The binder covers a patch of a bacterial zinc-binding protein where a strand lies beside the last helix of the chain shown. The surface mixes isoleucines and tyrosines with charged lysines and glutamates, and two binder helices lie across it. All structures and binding outcomes here are computed predictions, not experimental measurements.

Target sequence: MENPENSSCLCGTSEYMVLACSGSCDLGRITDLVARRLRDNGVRKMNCLAVVGAGIEKSIENFKTKNILMLDGCPIDCGKQILDKAGFANYKYMRVTDLGLKKGQTPVTEDVVNLVYEKAEIIY

Starting binder: GSEKERKEILRERLYEKEEEVEKIARKITRKARKKGMNKLMEKVGDRFYELEQAYPKVEEMSIEEIKELGEKFNEFEKELREIKKEL

Predicted starting complex, target first:
């Protein structure tokens, strides 16, 4: 069943992307650090959420071919809203506050980043 | 109340089960990733994600909903342990 054209198209199903809100608060910083650790450990490629927010259509169409994990820091869900407005339908989503961490009260330490990272790396 | 106590006990057991399941799933996905077993990674990761989406709402759940989620984690754990034996 392996068709050369299908094999080249399968790179989309094996390409894993992470996007982070990377907001200014402690939890936004955590999403940024977790996304970069996922990239550094070869779990996912990291791309810029801002490209989607800016409406860069070629990039959006490319991103829609990927297995996406979207990381938001808090219930404002900025990243989720950006992806939904751009018509993304099949992404995985993680909100850091859902893990019990509280905005403005979460030290950005190795232990906290690792706690979030360890959950994020399992999601596919 | 007695119902309040019972619910708290069930929540504690659910949190412990989730932690145990997460550890097993992480070991499996890490090994699968090293071996390039993308289908296995996706199967495990999708199931973990599905259960984790319900997990933050546990404080709002009825006793019956907590038990149902616990059963789903138990079923997932059984599957993970079978996968681990062959991995």
């Amino acid at each position: 069943m392996e068709n050369p054209e299908n094999s080249s198209c399968l790179c989309g199903t094996s390409e894993y992307m992470v996007l982070a809100c990377s907001g200014s608060c402690d939890l936004g910083r955590i999403t940024d650090l977790v996304a970069r650790r996922l990239r550094d450990n070869g779990v996912r490629k990291m791309n810029c959420l801002a490209v989607v927010g800016a409406g860069i259509e070629k990039s959006i169409e490319n991103f829609k071919t990927k297995n996406i994990l979207m990381l938001d820091g808090c219930p404002i869900d900025c990243g989720k809203q950006i992806l939904d407005k751009a018509g993304f339908a099949n992404y995985k989503y993680m909100r850091v506050t859902d893990l019990g961490l509280k905005k403005g009260q979460t030290p950005v330490t190795e232990d906290v980043v690792n706690l979030v990272y360890e959950k994020a790396e399992i999601i596919y | 109340g007695s119902e309040k106590e019972r619910k708290e006990i069930l929540r504690e057991r659910l949190y412990e089960k989730e932690e145990e399941v997460e550890k097993i799933a992480r070991k499996i996905t890490r090994k699968a990733r090293k071996k390039g077993m993308n289908k296995l990674m996706e199967k495990v990761g999708d199931r973990f994600y599905e259960l984790e989406q319900a997990y933050p709402k546990v404080e709002e759940m009825s006793i019956e909903e907590i038990k149902e989620l616990g059963e789903k984690f138990n079923e997932f754990e059984k599957e993970l342990r079978e996968i681990k034996k062959e991995l």

Each step mutates the running best, initially this starting binder, and is compared with it.

## Step 1: positions 38 and 41

The binder's asparagine 38 changes to aspartate and methionine 41 to proline. Asn38 grazes target Tyr16, while Met41 rests against Tyr16 and Tyr124. In this variant, interaction with the target is predicted to be strongly disfavored. Pro41 keeps only Tyr124, and salt bridges elsewhere disappear. Proline probably both disturbs the second helix and covers the tyrosines poorly. The starting binder stays.

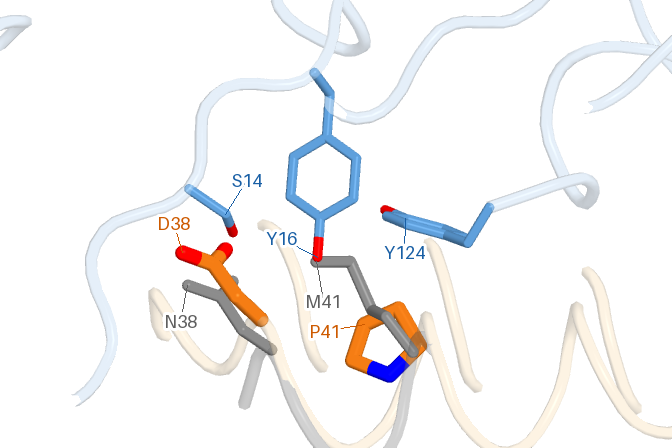
Methionine 41 to proline and asparagine 38 to aspartate near target Tyr16 and Tyr124, with old side chains gray, new ones orange and target residues blue. The close-ups each come from a single predicted structure, whose polar contacts are dashed; only those that persist from model to model count as bonds in the text.

## Step 2: positions 25 and 41

Alanine 25, just within reach of target Ile122, changes to valine, and methionine 41, against both target tyrosines, to glutamine. Taken together, the mutations appear to disfavor predicted binding. Val25 meets Ile122, but Gln41 loses Tyr16 and the binder shifts. Crowding at 25 or polarity at 41 could be responsible. Neither is kept.

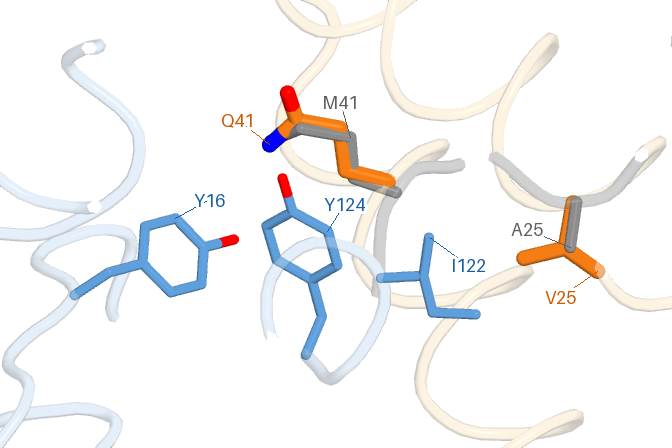
Methionine 41 to glutamine and alanine 25 to valine, with target Tyr16, Ile122 and Tyr124.

## Step 3: positions 26 and 46

Arginine 26, against target Glu118, Glu121 and Ile122, changes to lysine, and aspartate 46, paired with target Lys92, to serine. The pair likely leaves modelled complex formation about the same and is not retained. Lys26 preserves the Glu118 salt bridge. Ser46 gives up Lys92 but forms a backbone hydrogen bond with target Tyr124, perhaps in compensation.

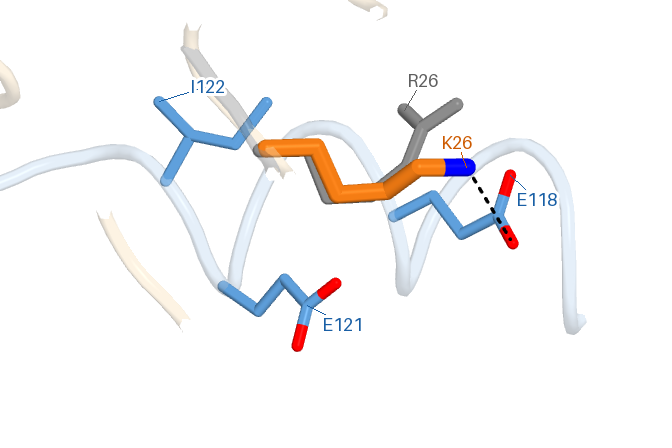
Arginine 26 to lysine, with target Glu118, Glu121 and Ile122.

## Step 4: positions 46, 49 and 53

Aspartate 46 changes to proline, tyrosine 49 to phenylalanine and glutamine 53 to methionine. Asp46 pairs with target Lys92; Tyr49 lies against Lys92, Tyr93 and Ile123 and hydrogen-bonds to the backbone of Tyr93, a residue Gln53 grazes. The mutant's predicted binding is greatly diminished, and it is discarded. No reliable placement emerges, so its contacts are unknown; proline within the helix is a plausible cause.

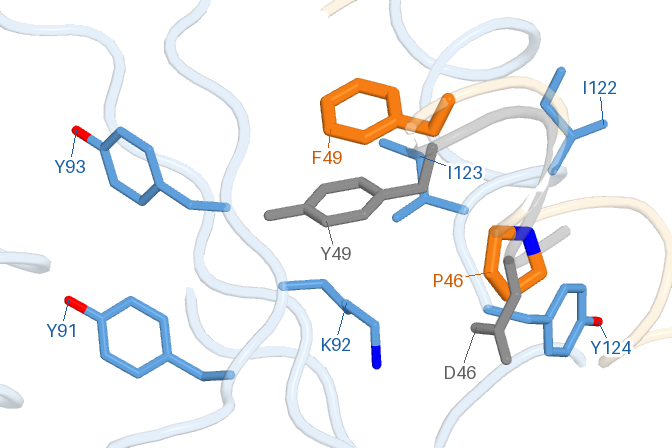
Tyrosine 49 to phenylalanine and aspartate 46 to proline, with target Lys92, Tyr93 and Ile123.

## Step 5: positions 22 and 52

Glutamate 22 changes to valine and glutamate 52 to tyrosine. Both glutamates form salt bridges with target Lys119. Predicted binding moves upward, making this the running best. Val22 lies against target Lys119 and Ile122, while Tyr52 reaches Met94 and Leu99 and hydrogen-bonds to the Arg95 backbone. Because binder Glu18 still pairs with Lys119, the exchange probably trades redundant charges for buried nonpolar surface.

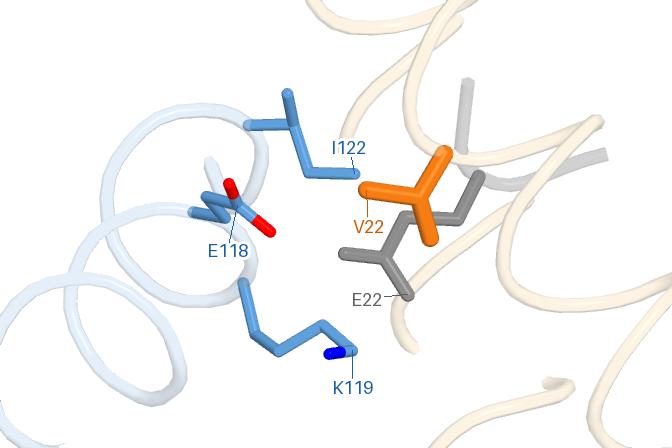
Glutamate 22 to valine, with target Glu118, Lys119 and Ile122.

## Step 6: positions 4 and 48

Lysine 4, without a lasting target contact, changes to glutamate, and phenylalanine 48, against target Lys119, Ile122 and Ile123, to tyrosine. The computed effect on binding is unfavorable, and both are dropped. Tyr48 keeps the same partners, although packing elsewhere on target Tyr16 and Tyr124 thins. The local contacts do not explain the result.

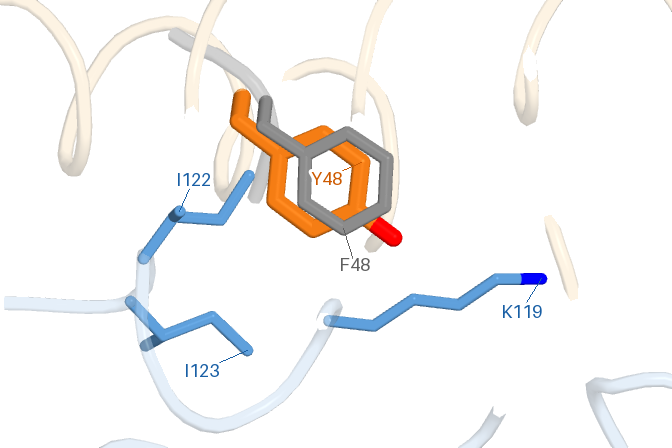
Phenylalanine 48 to tyrosine, with target Lys119, Ile122 and Ile123.

## Step 7: positions 38 and 55

Asparagine 38, now against target Tyr16, changes to glutamate, and tyrosine 55, against target Leu99, to tryptophan. With these mutations, interaction is expected to be disfavored. Glu38 gains a hydrogen bond to Tyr16, but Trp55 leaves Leu99 and binder Tyr52 loses its backbone bond. The larger ring may fit poorly here. The running best stands.

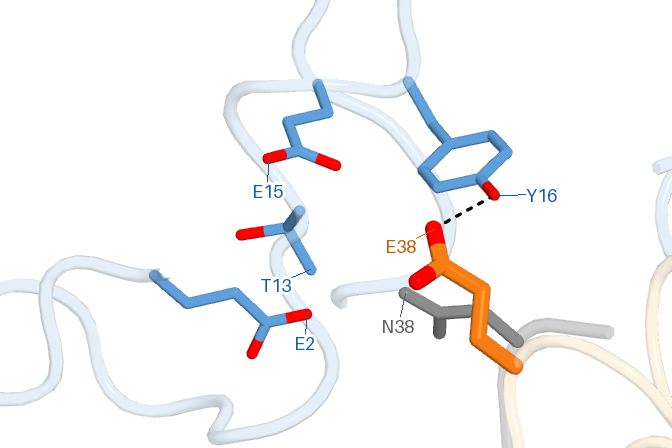
Asparagine 38 to glutamate, with target Thr13, Glu15 and Tyr16.

## Step 8: positions 18, 45 and 48

Glutamate 18 changes to leucine, glycine 45 to proline and phenylalanine 48 to tryptophan. Glu18 pairs with target Lys119, Gly45 skims the target's last residues, and Phe48 covers Lys119, Ile122 and Ile123. The set likely disfavors complex formation, by a large computed margin, and is rejected. Trp48 retains those partners, but Leu18 and Pro45 have no stable contact, and the binder shifts, lifting its Val22 and Ala25 off Ile122. Helix distortion, added bulk and the lost salt bridge may all contribute.

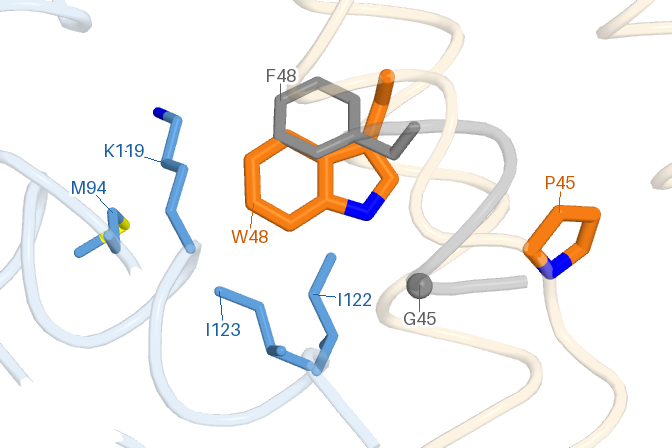
Phenylalanine 48 to tryptophan and glycine 45 to proline near target Lys119, Ile122 and Ile123, with the old binder superimposed on the new pose.

## Step 9: positions 29, 48 and 56

Threonine 29 changes to methionine, phenylalanine 48 to tyrosine and proline 56 to threonine. Thr29 touches target Tyr124, Phe48 covers Lys119 and both isoleucines, and Pro56 meets Asp98. This mutant's modelled binding is enhanced, and all three are carried forward. Met29 spans target Ile122 and Tyr124, Tyr48 holds the isoleucines, and Thr56 keeps Asp98. Since Tyr48 also appears in the setback of step 6, methionine's reach or the removal of a helical proline seems the likelier cause, though neither is isolated.

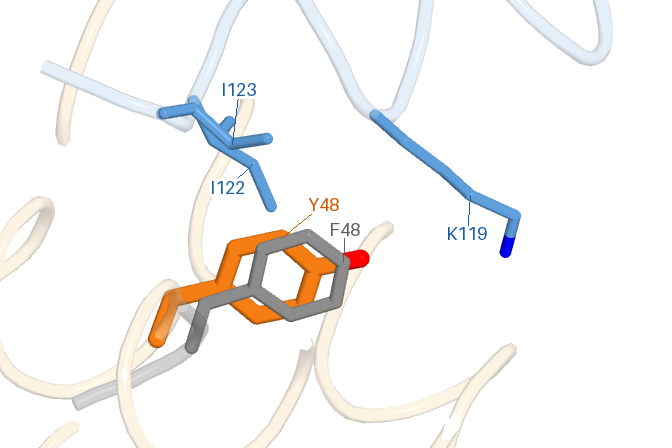
Phenylalanine 48 to tyrosine, beside target Lys119, Ile122 and Ile123.

## Step 10: positions 29 and 30

Methionine 29, on target Ile122 and Tyr124, changes to leucine, and arginine 30, paired with target Glu121, to histidine. Predicted binding moves in no clear direction, so the running best stays. Leu29 covers the same residues, and His30 touches and hydrogen-bonds to Glu121. Each apparently does much of its predecessor's work.

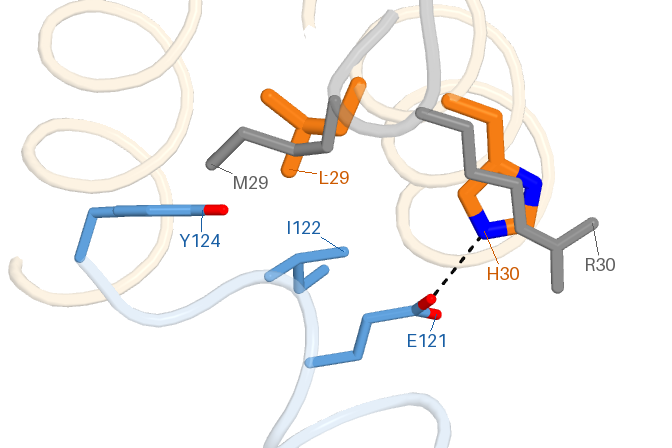
Methionine 29 to leucine and arginine 30 to histidine, with target Glu121, Ile122 and Tyr124.

## Step 11: positions 26, 38 and 52

Arginine 26 and asparagine 38 both change to aspartate, and tyrosine 52 to lysine. Arg26 bridges target Glu118 and Glu121, Asn38 brushes Tyr16 and Tyr124, and Tyr52 covers Met94, Leu99 and Ile123. The predicted effect is highly unfavorable for binding, and nothing is kept. The binder cannot be placed with confidence. An acid facing glutamates and a charge on nonpolar surface are both plausible liabilities.

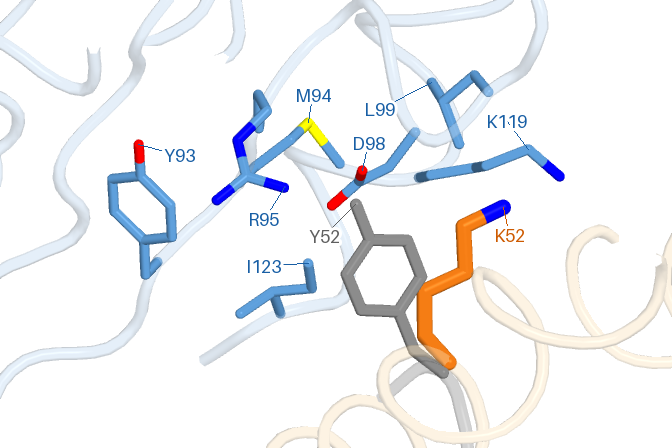
Tyrosine 52 to lysine near target Met94, Leu99 and Ile123, with the variant superimposed on the earlier pose.

## Step 12: positions 38, 42 and 52

Asparagine 38 changes to glutamine, glutamate 42 to aspartate and tyrosine 52 to phenylalanine. Asn38 skims target Tyr16 and Tyr124, Glu42 touches and hydrogen-bonds to Tyr16, and Tyr52 covers Met94, Leu99 and Ile123. In this variant, interaction is predicted to be essentially unaffected, and the running best stands. Gln38 hydrogen-bonds to both target tyrosines, while Asp42 keeps only its hydrogen bond. Phe52 preserves the packing, suggesting that the ring matters more than the hydroxyl.

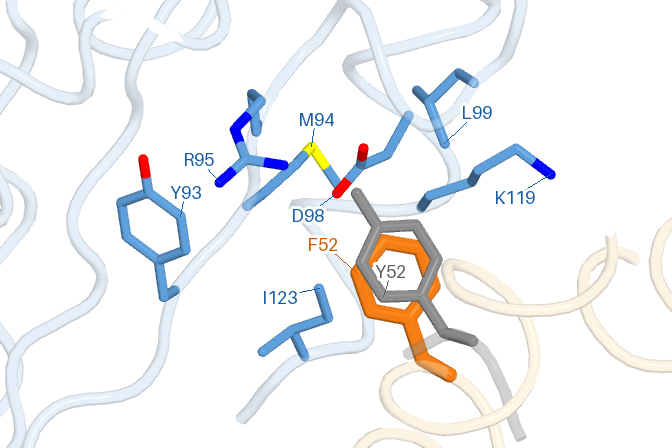
Tyrosine 52 to phenylalanine, with target Met94, Leu99 and Ile123.

## Step 13: positions 18, 26 and 48

Glutamate 18 changes to serine, arginine 26 to tyrosine and tyrosine 48 to arginine. Glu18 pairs with target Lys119, Arg26 with Glu118 and Glu121, and Tyr48 covers Ile122 and Ile123. Taken as a set, the mutations appear to disfavor predicted binding severely and are dropped. No dependable arrangement is found. Arginine may be costly over the isoleucines, especially beside a lysine deprived of its acidic partner.

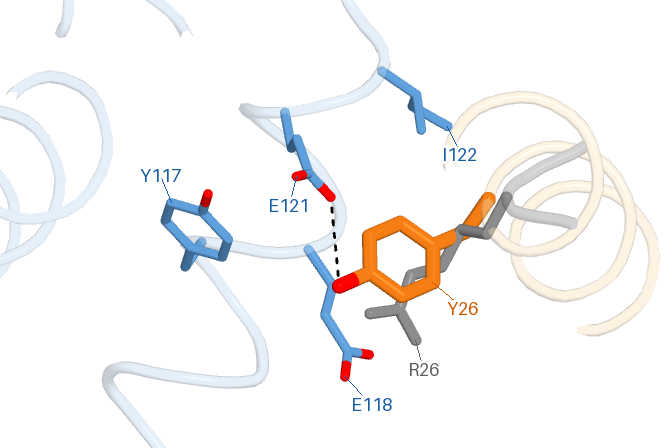
Arginine 26 to tyrosine, with target Glu118, Glu121 and Ile122.

## Step 14: positions 18 and 49

Glutamate 18, paired with target Lys119, changes to aspartate, and tyrosine 49 to tryptophan. Tyr49 touches target Lys92 and Ile123 and bonds to the Tyr93 backbone. These mutations likely leave computed complex formation little changed and are not adopted. Asp18 keeps the salt bridge, while Trp49 exchanges the hydrogen bond for packing against Tyr93, possibly an even trade.

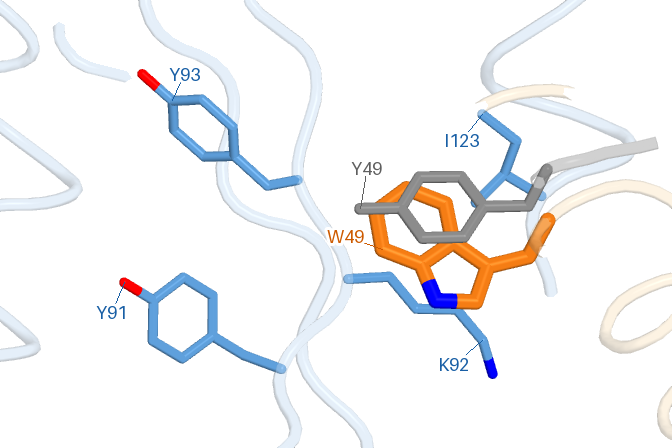
Tyrosine 49 to tryptophan, with target Lys92, Tyr93 and Ile123.

## Step 15: positions 26 and 38

Arginine 26 changes to leucine and asparagine 38 to glutamate. Arg26 touches target Ile122 and bridges Glu118 and Glu121; Asn38 only brushes Tyr16 and Tyr124. The mutant's predicted binding is enhanced, and it becomes the running best. Leu26 lies against all three of arginine's partners, while Glu38 touches and hydrogen-bonds to both tyrosines. Nonpolar cover may substitute for the salt bridges, and Glu38 now reaches Tyr124 as it does not in step 7, but their contributions cannot be separated.

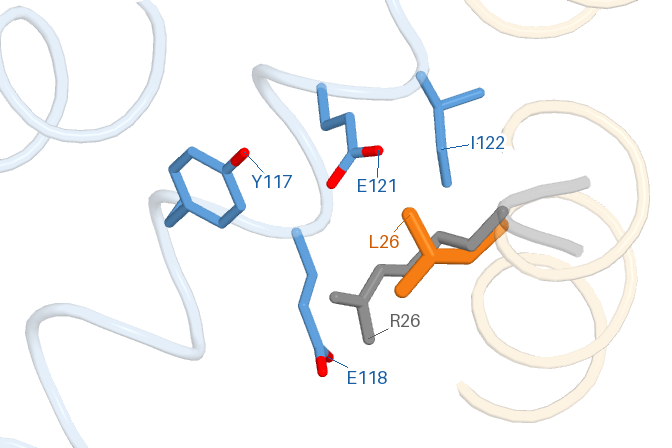
Arginine 26 to leucine, with target Glu118, Glu121 and Ile122.

## Step 16: positions 26, 33 and 49

Leucine 26 changes to arginine, arginine 33 to serine and tyrosine 49 to methionine. Leu26 covers target Glu118, Glu121 and Ile122; Arg33 touches Val43 and pairs with Glu121; Tyr49 holds Lys92, Ile123 and the Tyr93 backbone. Expected binding moves sharply downward, and the set is rejected. Arg26 recovers its salt bridges, but Ser33 loses hold of the target and Met49 lacks the backbone bond. Since Arg26 serves in earlier running bests, the losses at 33 and 49 probably explain much of the fall.

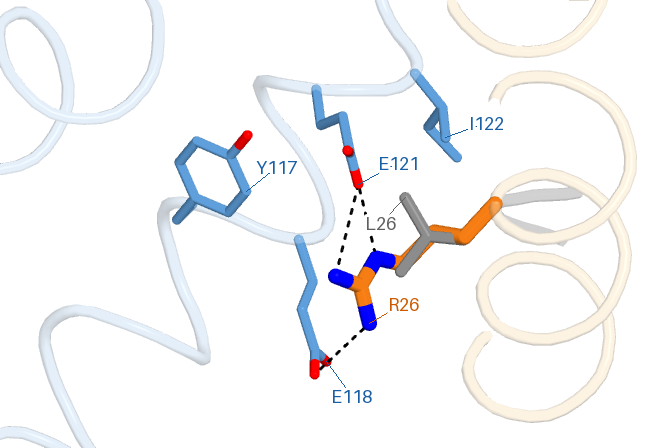
Leucine 26 to arginine, with target Glu118, Glu121 and Ile122.

## Step 17: positions 25 and 48

Alanine 25, against target Ile122, changes to glutamine, and tyrosine 48, against target Lys119, Ile122 and Ile123, to lysine. The modelled effect is unfavorable for binding, and neither is kept. Gln25 adds a hydrogen bond to the Ile122 backbone, but Lys48 touches only Ile122, and binder Tyr52 leaves target Leu99. The new bond probably cannot repay the lost aromatic cover.

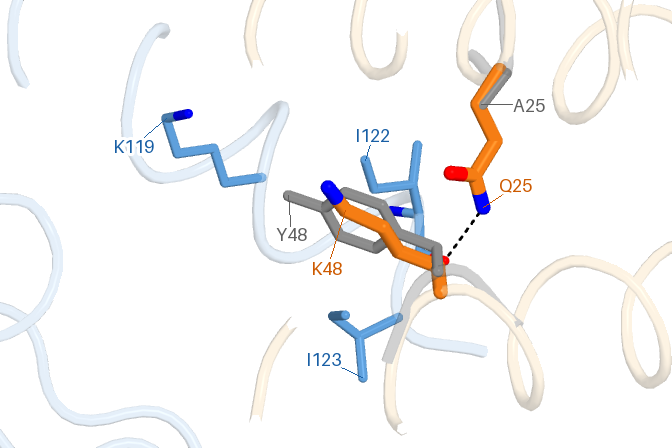
Tyrosine 48 to lysine and alanine 25 to glutamine, with target Lys119, Ile122 and Ile123.

## The resulting design

The overall best combines the mutations of steps 5, 9 and 15. It is predicted to bind far better than the starting binder, with a confidently modelled interface.

Final binder: GSEKERKEILRERLYEKEEEVVKIALKIMRKARKKGMEKLMEKVGDRYYELYQAYTKVEEMSIEEIKELGEKFNEFEKELREIKKEL

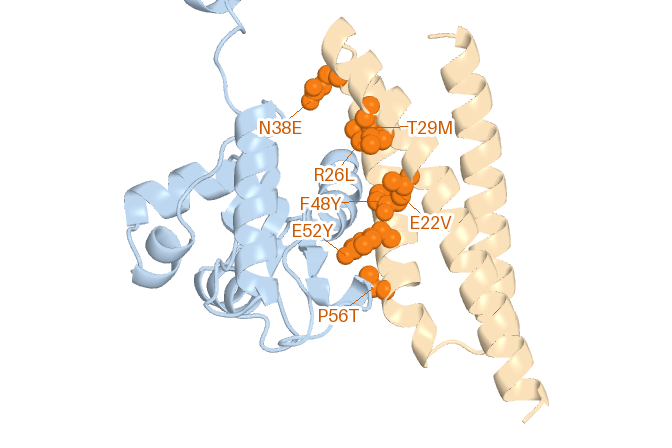
The whole final complex, with the target pale blue, the binder pale orange and side chains that differ from the start as orange spheres.

## What this target wants

The predictions favor nonpolar cover over target Ile122 and Ile123, although mutations made in groups leave each residue's role an inference. The binder's first helix supplies Val22, a small Ala25, Leu26 and methionine or leucine at 29. Its second supplies rings: phenylalanine or tyrosine at 48, tyrosine or tryptophan at 49, and tyrosine or phenylalanine at 52, which extends to target Met94 and Leu99.

Around this core, the favored design has an acid at 18 for target Lys119, and arginines at 30 and 33 for target Glu121, with histidine tolerated at 30. Binder Glu38, Met41 and Glu42 meet target Tyr16 and Tyr124 through hydrogen bonds and packing. Salt bridges at 22, 26, 46 and 52 appear replaceable.

The predictions disfavor variants with proline at binder positions 41, 45 or 46, positive charge at 48 or 52, aspartate or tyrosine at 26, tryptophan at 48 or 55, or the joint loss of Arg33 and Tyr49.